Tuning an antibody Fv against a clostridial acyl carrier protein

The target is an acyl carrier protein from Clostridia, a small, acidic protein.

Target sequence: MFEKIAKIIAEQLEIDDLSNIKPETSIMNDLEADSLDAVEIVMAIEDEFGIEISDEDAEQFKNIGDIARYVESRQA

Starting antibody Fv: VH: QVQLVQSGAEVKKPGSSVKVSCKASGYTFTDYVMNWVRQAPGQGLEWMGRVIVIFDLPDYAEKFKKRVTITADKSTSTAYMELSSLRSEDTAVYYCARLASRRDEKSYWGQGTLVTVSS VL: EIVLTQSPDFQSVTPKEKVTITCSANSAISYVYWYQQKPDQSPKLWVHGTSNLQSGVPSRFSGSGSGTDFTLTINSLEAEDAATYYCHHREGKTATFGGGTKVEIK

Co-folded model of the target and the binder:
Amino acid sequence: MFEKIAKIIAEQLEIDDLSNIKPETSIMNDLEADSLDAVEIVMAIEDEFGIEISDEDAEQFKNIGDIARYVESRQA
Amino acid sequence: QVQLVQSGAEVKKPGSSVKVSCKASGYTFTDYVMNWVRQAPGQGLEWMGRVIVIFDLPDYAEKFKKRVTITADKSTSTAYMELSSLRSEDTAVYYCARLASRRDEKSYWGQGTLVTVSS
Amino acid sequence: EIVLTQSPDFQSVTPKEKVTITCSANSAISYVYWYQQKPDQSPKLWVHGTSNLQSGVPSRFSGSGSGTDFTLTINSLEAEDAATYYCHHREGKTATFGGGTKVEIK
Repeated sequence: MFEKIAKIIAEQLEIDDLSNIKPETSIMNDLEADSLDAVEIVMAIEDEFGIEISDEDAEQFKNIGDIARYVESRQA
Repeated sequence: QVQLVQSGAEVKKPGSSVKVSCKASGYTFTDYVMNWVRQAPGQGLEWMGRVIVIFDLPDYAEKFKKRVTITADKSTSTAYMELSSLRSEDTAVYYCARLASRRDEKSYWGQGTLVTVSS
Repeated sequence: EIVLTQSPDFQSVTPKEKVTITCSANSAISYVYWYQQKPDQSPKLWVHGTSNLQSGVPSRFSGSGSGTDFTLTINSLEAEDAATYYCHHREGKTATFGGGTKVEIK
């Protein structure tokens, strides 16, 4: 799951250096995404996995690992 | 120091396939995306596709999507580009490259591999 | 899909004169990269992020532009500047190059 999430984030942020793409990486702080980037990343994840992520749940994500675990828990 | 060393020149017949290799050294191969770019004689640069090396996940230019396969072998630090159903207009120099991006201010190019397609 | 159109395709310019190369996108983009290629050589990154010269690039080069229109300028052409220049843009997971502009010394 992490790899799929990391790929989506790298595409949305146009990143070719994946050395800083780890489970503990923060999209906002470590990858310098702005709020528009964050919205687009969440939408891309929703589309890829066929899920809906509430704003309340999205606000709880501290790092990519949190996102990957959340998406895994939402797939039955 | 970063080096991208490509396989040697090839002469191919129309309808065949070619697989070009690109061996990386001087950096952590899995950290970066690898691109393939070609240049026909006297023509411009044409992006063919890339592979996200750590995941072995490619993205292709629409023009080549049905004929190109781009892969990576992490154990040998080597990327591959295979182009099938070759035509005379596929005669070109094929480069592997790390291209500049929003957050990567450097680029590195292989020496190029001439592929000649003739009957 | 982003398409980059360079103009002119070719310029033959007297030494010490100004060279202007344009790169036009079919829709608005945030920035371009410029590559220099000399005969029988691999391309070299020349300008990063529209205007940031790579290390070792002479200050007679400058890059500018925004939206759909970008420019690479050589204020006073030197013999060593004769090359083909390509603009480049990345769109998410794909990339594109302009058609190139060949600059020669007249």

The site combines a helical face bearing E3, A6, K7 and E11 with an acidic loop running from E14 to S19. Antibody residues are always marked heavy or light, and unmarked residues are the target's. Numbering is sequential along each chain, not by an antibody scheme. All structures and outcomes here are computed, not measured.

1. Heavy S101 in CDR-H3 rests against D16, and light G92 in CDR-L3 makes a backbone hydrogen bond to E14. What follows from S to D at heavy position 101 with G to T at light position 92? The candidate scores below the start, which remains the current lead. Heavy D101 bonds to the backbone of D16 but brings two negative charges together, while light T92 trades the E14 bond for contact with E11 and Q12. Either change could be the cost.

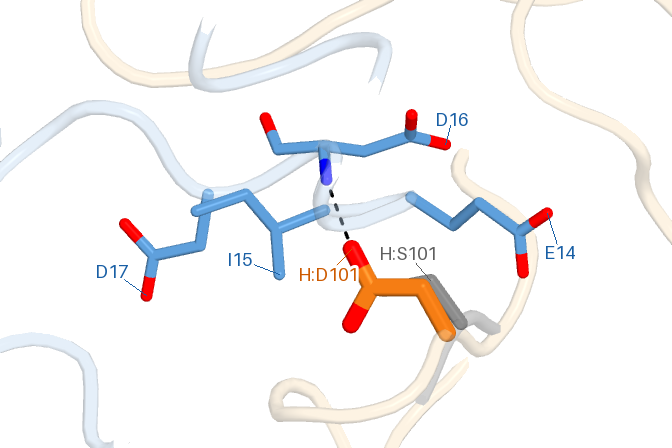
S to D at heavy position 101, with the old side chain gray, the new one orange and target E14, I15, D16 and D17 blue. Throughout, dashed lines are the polar contacts of just the one model drawn; the text follows the consensus of the predictions, so the two can differ.

2. Light R90 in CDR-L3 lies against E14 and forms a salt bridge with D16. What does R to I at light position 90 do? Predicted binding is reduced. The complex cannot be modelled reliably, plausibly because isoleucine offers the acidic loop no positive charge.

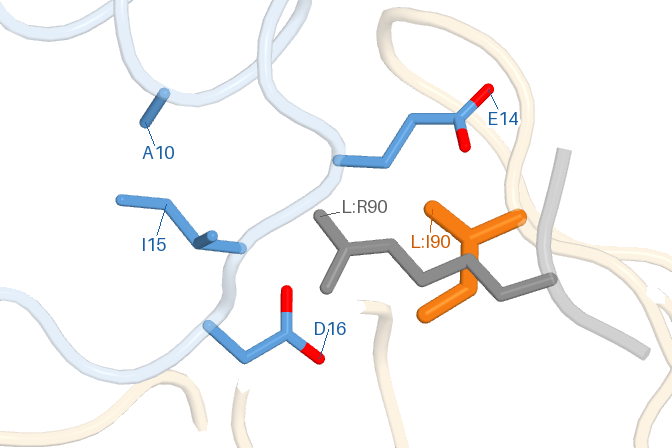
R to I at light position 90, with target A10, E14, I15 and D16.

3. How do S to N at heavy position 101, beside D16, and G to N at light position 92, bonded to E14, fare together? Predicted binding is about unchanged, and neither is kept. Heavy N101 hydrogen-bonds to D16 without adding charge, while light N92 only grazes E11, Q12 and E14. Gains and losses may cancel.

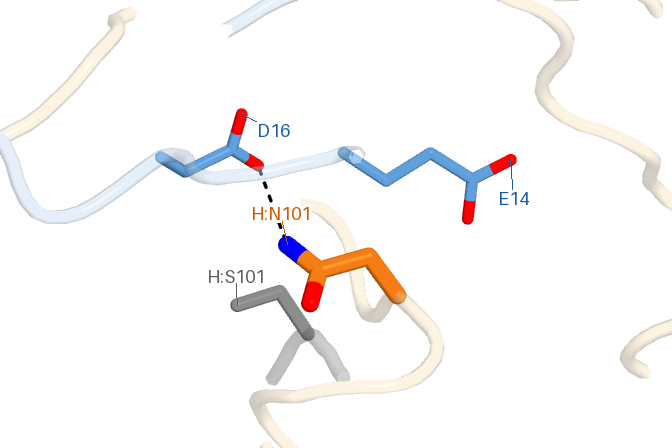
S to N at heavy position 101, with target E14 and D16.

4. Heavy L57 in CDR-H2 leans on K7, and light R90 pairs with D16. What about L to M at heavy position 57 with R to Q at light position 90? The candidate scores far below the current lead. No dependable structure emerges. Losing the arginine's charge is again a likely cause, though the methionine may contribute.

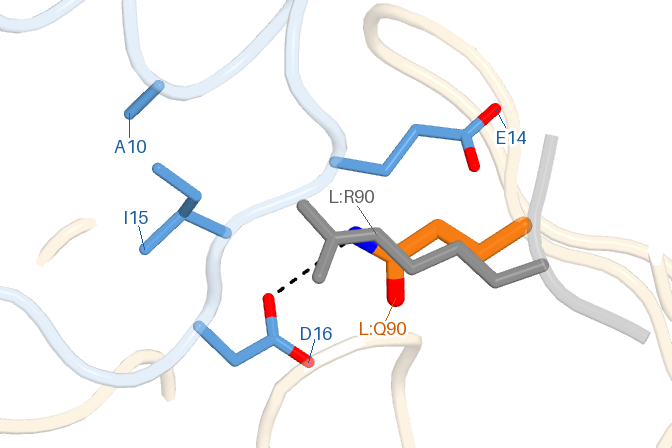
R to Q at light position 90, with target A10, E14, I15 and D16.

5. Heavy D59 in CDR-H2 sits near the similarly charged E11, and heavy S101 touches D16. What comes of D to G at heavy position 59 and S to G at heavy position 101? The pair is inferior by the score. Its placement is too uncertain for contacts to explain this, though two glycines might loosen the loops.

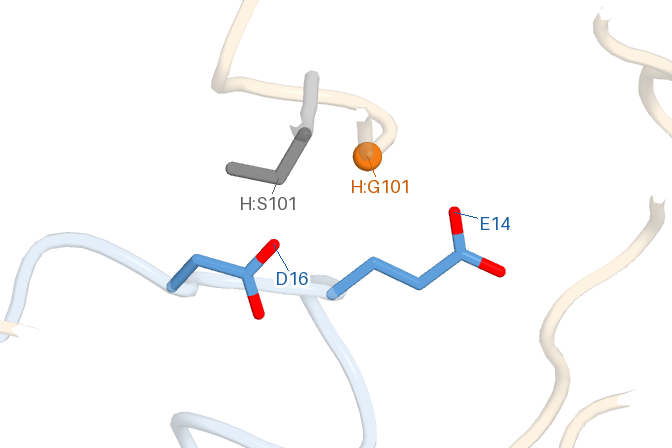
S to G at heavy position 101, with target E14 and D16.

6. Heavy F55 in CDR-H2 covers E3 and A6. How does F to M at heavy position 55 combine with S to H at heavy position 101, next to D16? Predicted binding is sharply reduced. Without a trustworthy structure the cause stays open: the helix may favor an aromatic ring, or histidine may suit the loop poorly.

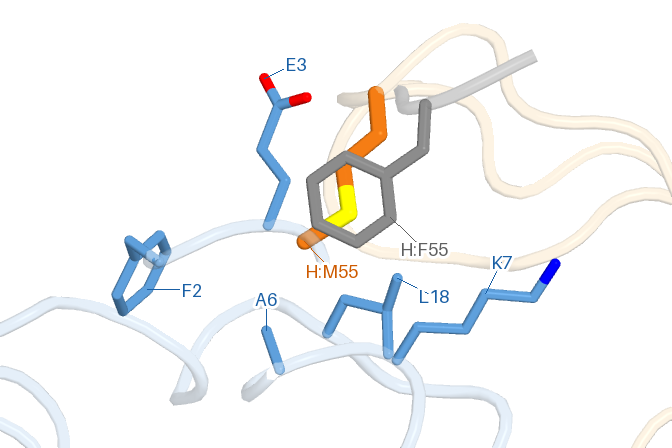
F to M at heavy position 55, with target F2, E3, A6, K7 and L18.

7. Heavy I54 in CDR-H2 touches L18. Does I to V at heavy position 54 matter? The candidate scores about level with the current lead, so isoleucine stays. Valine still reaches L18, suggesting that the extra carbon adds little.

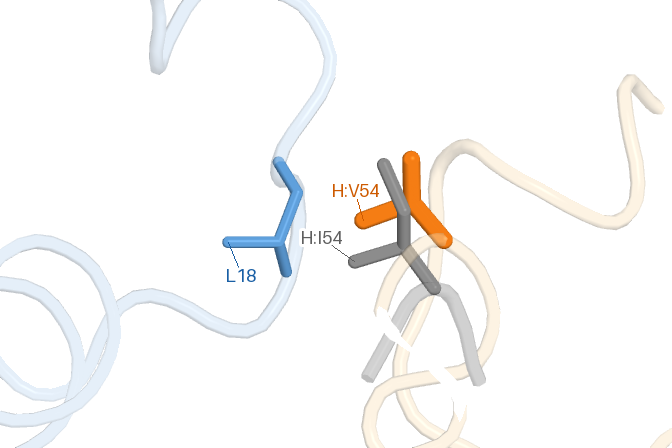
I to V at heavy position 54, with target L18.

8. Heavy P58 in CDR-H2 has no consistent contact with the target. What does P to T at heavy position 58 bring? Predicted binding is greatly improved, and this candidate becomes the current lead. Threonine merely brushes K7, but contacts shift elsewhere. Heavy L57 gains E3, heavy R103 settles against L31, and heavy R50 moves its salt bridge from D16 to E11. Light K93 no longer crowds the positive K7, although light Y31 loses its hydrogen bond to E14. Replacing the rigid proline probably lets the interface reseat.

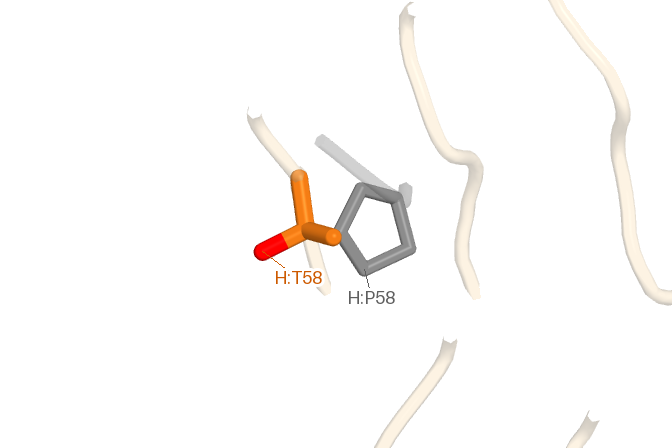
P to T at heavy position 58, with no target residue near enough to draw.

9. Heavy L57 now touches both E3 and K7. What is the effect of L to I at heavy position 57? The candidate is far inferior by the score. Isoleucine keeps only K7, heavy R103 loses its packing against L31, and light Y33 loses a hydrogen bond to E14. Branching nearer the backbone may fit this helix less well.

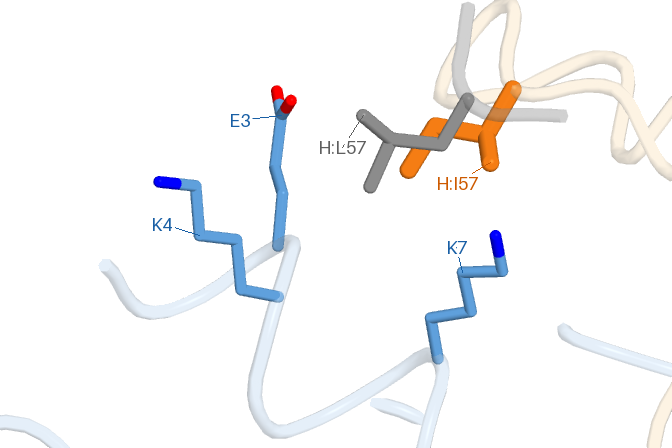
L to I at heavy position 57, with target E3, K4 and K7.

10. Heavy R103 in CDR-H3 lies against I15 and L31 and bonds to the L31 backbone, while light Y31 in CDR-L1 skims E14. What about R to K at heavy position 103 with Y to D at light position 31? Predicted binding is greatly reduced. Lysine keeps I15 and the bond but loses the L31 packing. Light D31 finds no steady partner, and light Y33 and light G92 lose hydrogen bonds. The slimmer lysine, extra negative charge facing an acidic target, or both may be responsible.

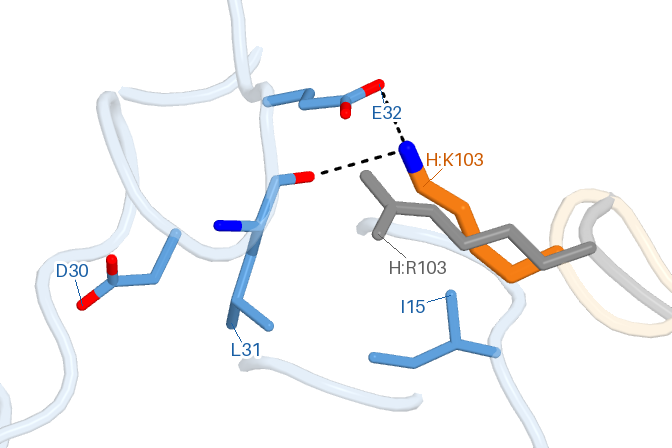
R to K at heavy position 103, with target I15, D30, L31 and E32.

11. Heavy F55 covers F2, E3 and A6, while light E91 in CDR-L3 touches E14 and lies near E40, both fellow acids. How do F to R at heavy position 55 and E to K at light position 91 fare? They score far below the current lead. No reliable arrangement is predicted. Lysine looks complementary to those acids, so losing the ring is a plausible cause, but the two mutations cannot be separated.

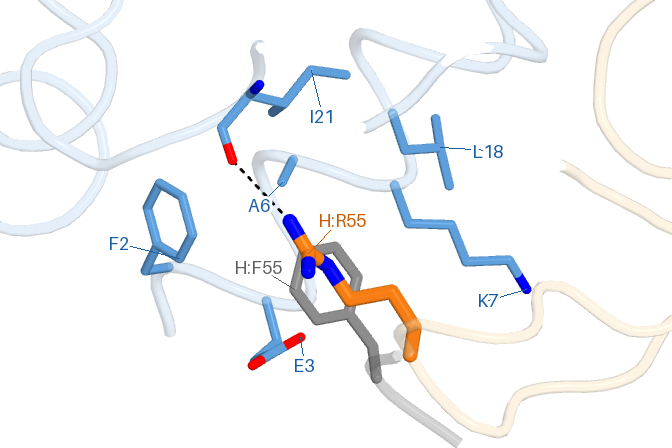
F to R at heavy position 55, with target F2, E3, A6, K7, L18 and I21.

12. Heavy I52 in CDR-H2 contacts K7 and L18, and heavy D59 now forms a salt bridge with K7 while staying near E11. What results from I to F at heavy position 52 with D to T at heavy position 59? The candidate is superior by the score and becomes the current lead. The ring spans K7, E11 and L18, threonine hydrogen-bonds to K7 and E11, and heavy V33 gains L18. Fuller packing, less repulsion or both could explain the gain.

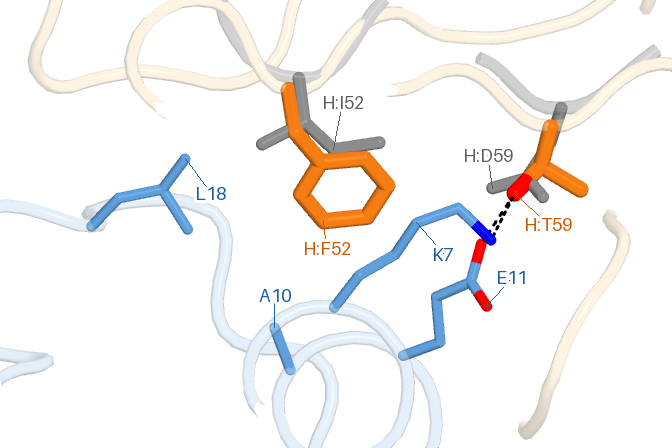
I to F at heavy position 52 and D to T at heavy position 59, with target K7, A10, E11 and L18.

13. Heavy T59 bonds to K7 and E11, and light Y31 now rests on E14 and bonds to it again. What about T to D at heavy position 59 with Y to S at light position 31? Predicted binding is improved, and both mutations enter the current lead. Aspartate restores the K7 salt bridge despite nearby E11. Serine hardly reaches E14, while heavy R102 gains a salt bridge to it and a bond to the L13 backbone. The smaller side chain may make room for that arginine, though its effect is not isolated.

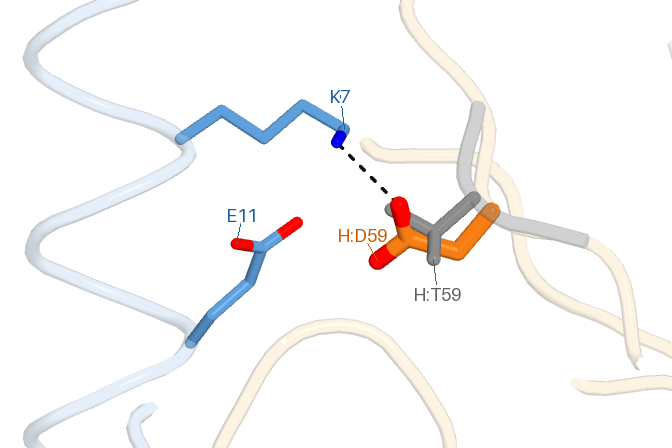
T to D at heavy position 59, with target K7 and E11.

14. Heavy Y32 in CDR-H1 touches and hydrogen-bonds to D17, and heavy S101 meets D16. What do Y to R at heavy position 32 and S to Y at heavy position 101 do? Predicted binding is essentially unchanged, and the current lead stands. Arginine lies against D16 and D17 without a salt bridge, tyrosine keeps the D16 contact, and heavy R102 loses some packing. The changes seem to offset one another.

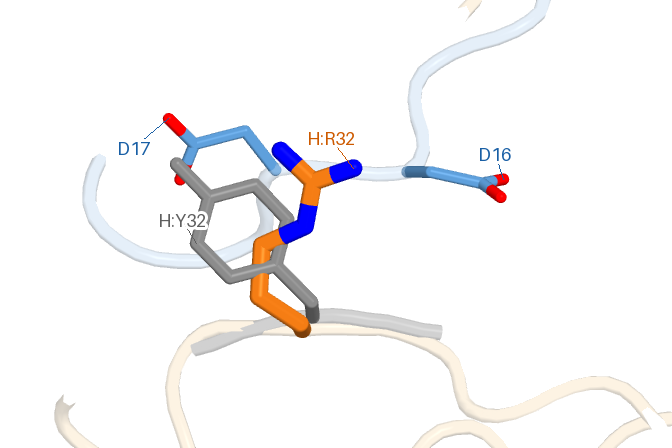
Y to R at heavy position 32, with target D16 and D17.

15. Heavy F52 contacts K7 and L18, and light K93 in CDR-L3 forms a salt bridge with E48. How does F to I at heavy position 52 combine with K to D at light position 93? The candidate scores far below the current lead. Isoleucine keeps both contacts, but heavy V33 loses L18 and heavy F55 loses L18 and I21. Light D93 gives up the bridge and sits against the negative E11. Looser packing and repulsion may both contribute.

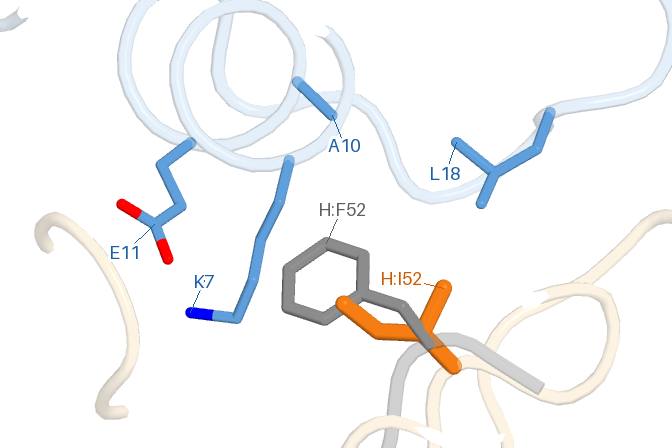
F to I at heavy position 52, with target K7, A10, E11 and L18.

The best design is candidate 13, which scores far above the start and has a confidently predicted interface. It carries I to F at heavy position 52, P to T at heavy position 58 and Y to S at light position 31.

Final sequence: VH: QVQLVQSGAEVKKPGSSVKVSCKASGYTFTDYVMNWVRQAPGQGLEWMGRVFVIFDLTDYAEKFKKRVTITADKSTSTAYMELSSLRSEDTAVYYCARLASRRDEKSYWGQGTLVTVSS VL: EIVLTQSPDFQSVTPKEKVTITCSANSAISSVYWYQQKPDQSPKLWVHGTSNLQSGVPSRFSGSGSGTDFTLTINSLEAEDAATYYCHHREGKTATFGGGTKVEIK

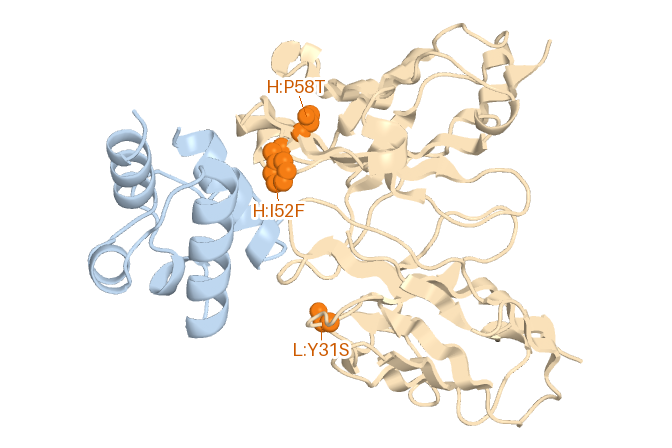
The whole final complex, with the target pale blue, the antibody pale orange and side chains that differ from the start as orange spheres.

Against the target's helix and L18, the predictions favor a hydrophobic CDR-H2: phenylalanines at heavy 52 and 55, leucine at heavy 57, and isoleucine or valine at heavy 54. They prefer threonine to proline at heavy 58, while heavy 59 can engage K7 with aspartate or threonine.

Along the acidic loops they favor arginines, with light R90 meeting D16, heavy R102 meeting E14 and nearby helical D37, and heavy R103 meeting E32. Light K93 pairs with E48, and backbone bonds from heavy D31, heavy V33 and light G92 add support. Serine suits light 31 in this setting.

The predictions argue against removing the charge of light R90 or putting isoleucine at heavy 57. Less certainly, since these mutations come in pairs, they disfavor losing the ring at heavy 55 and adding acids at heavy 101, light 31 or light 93.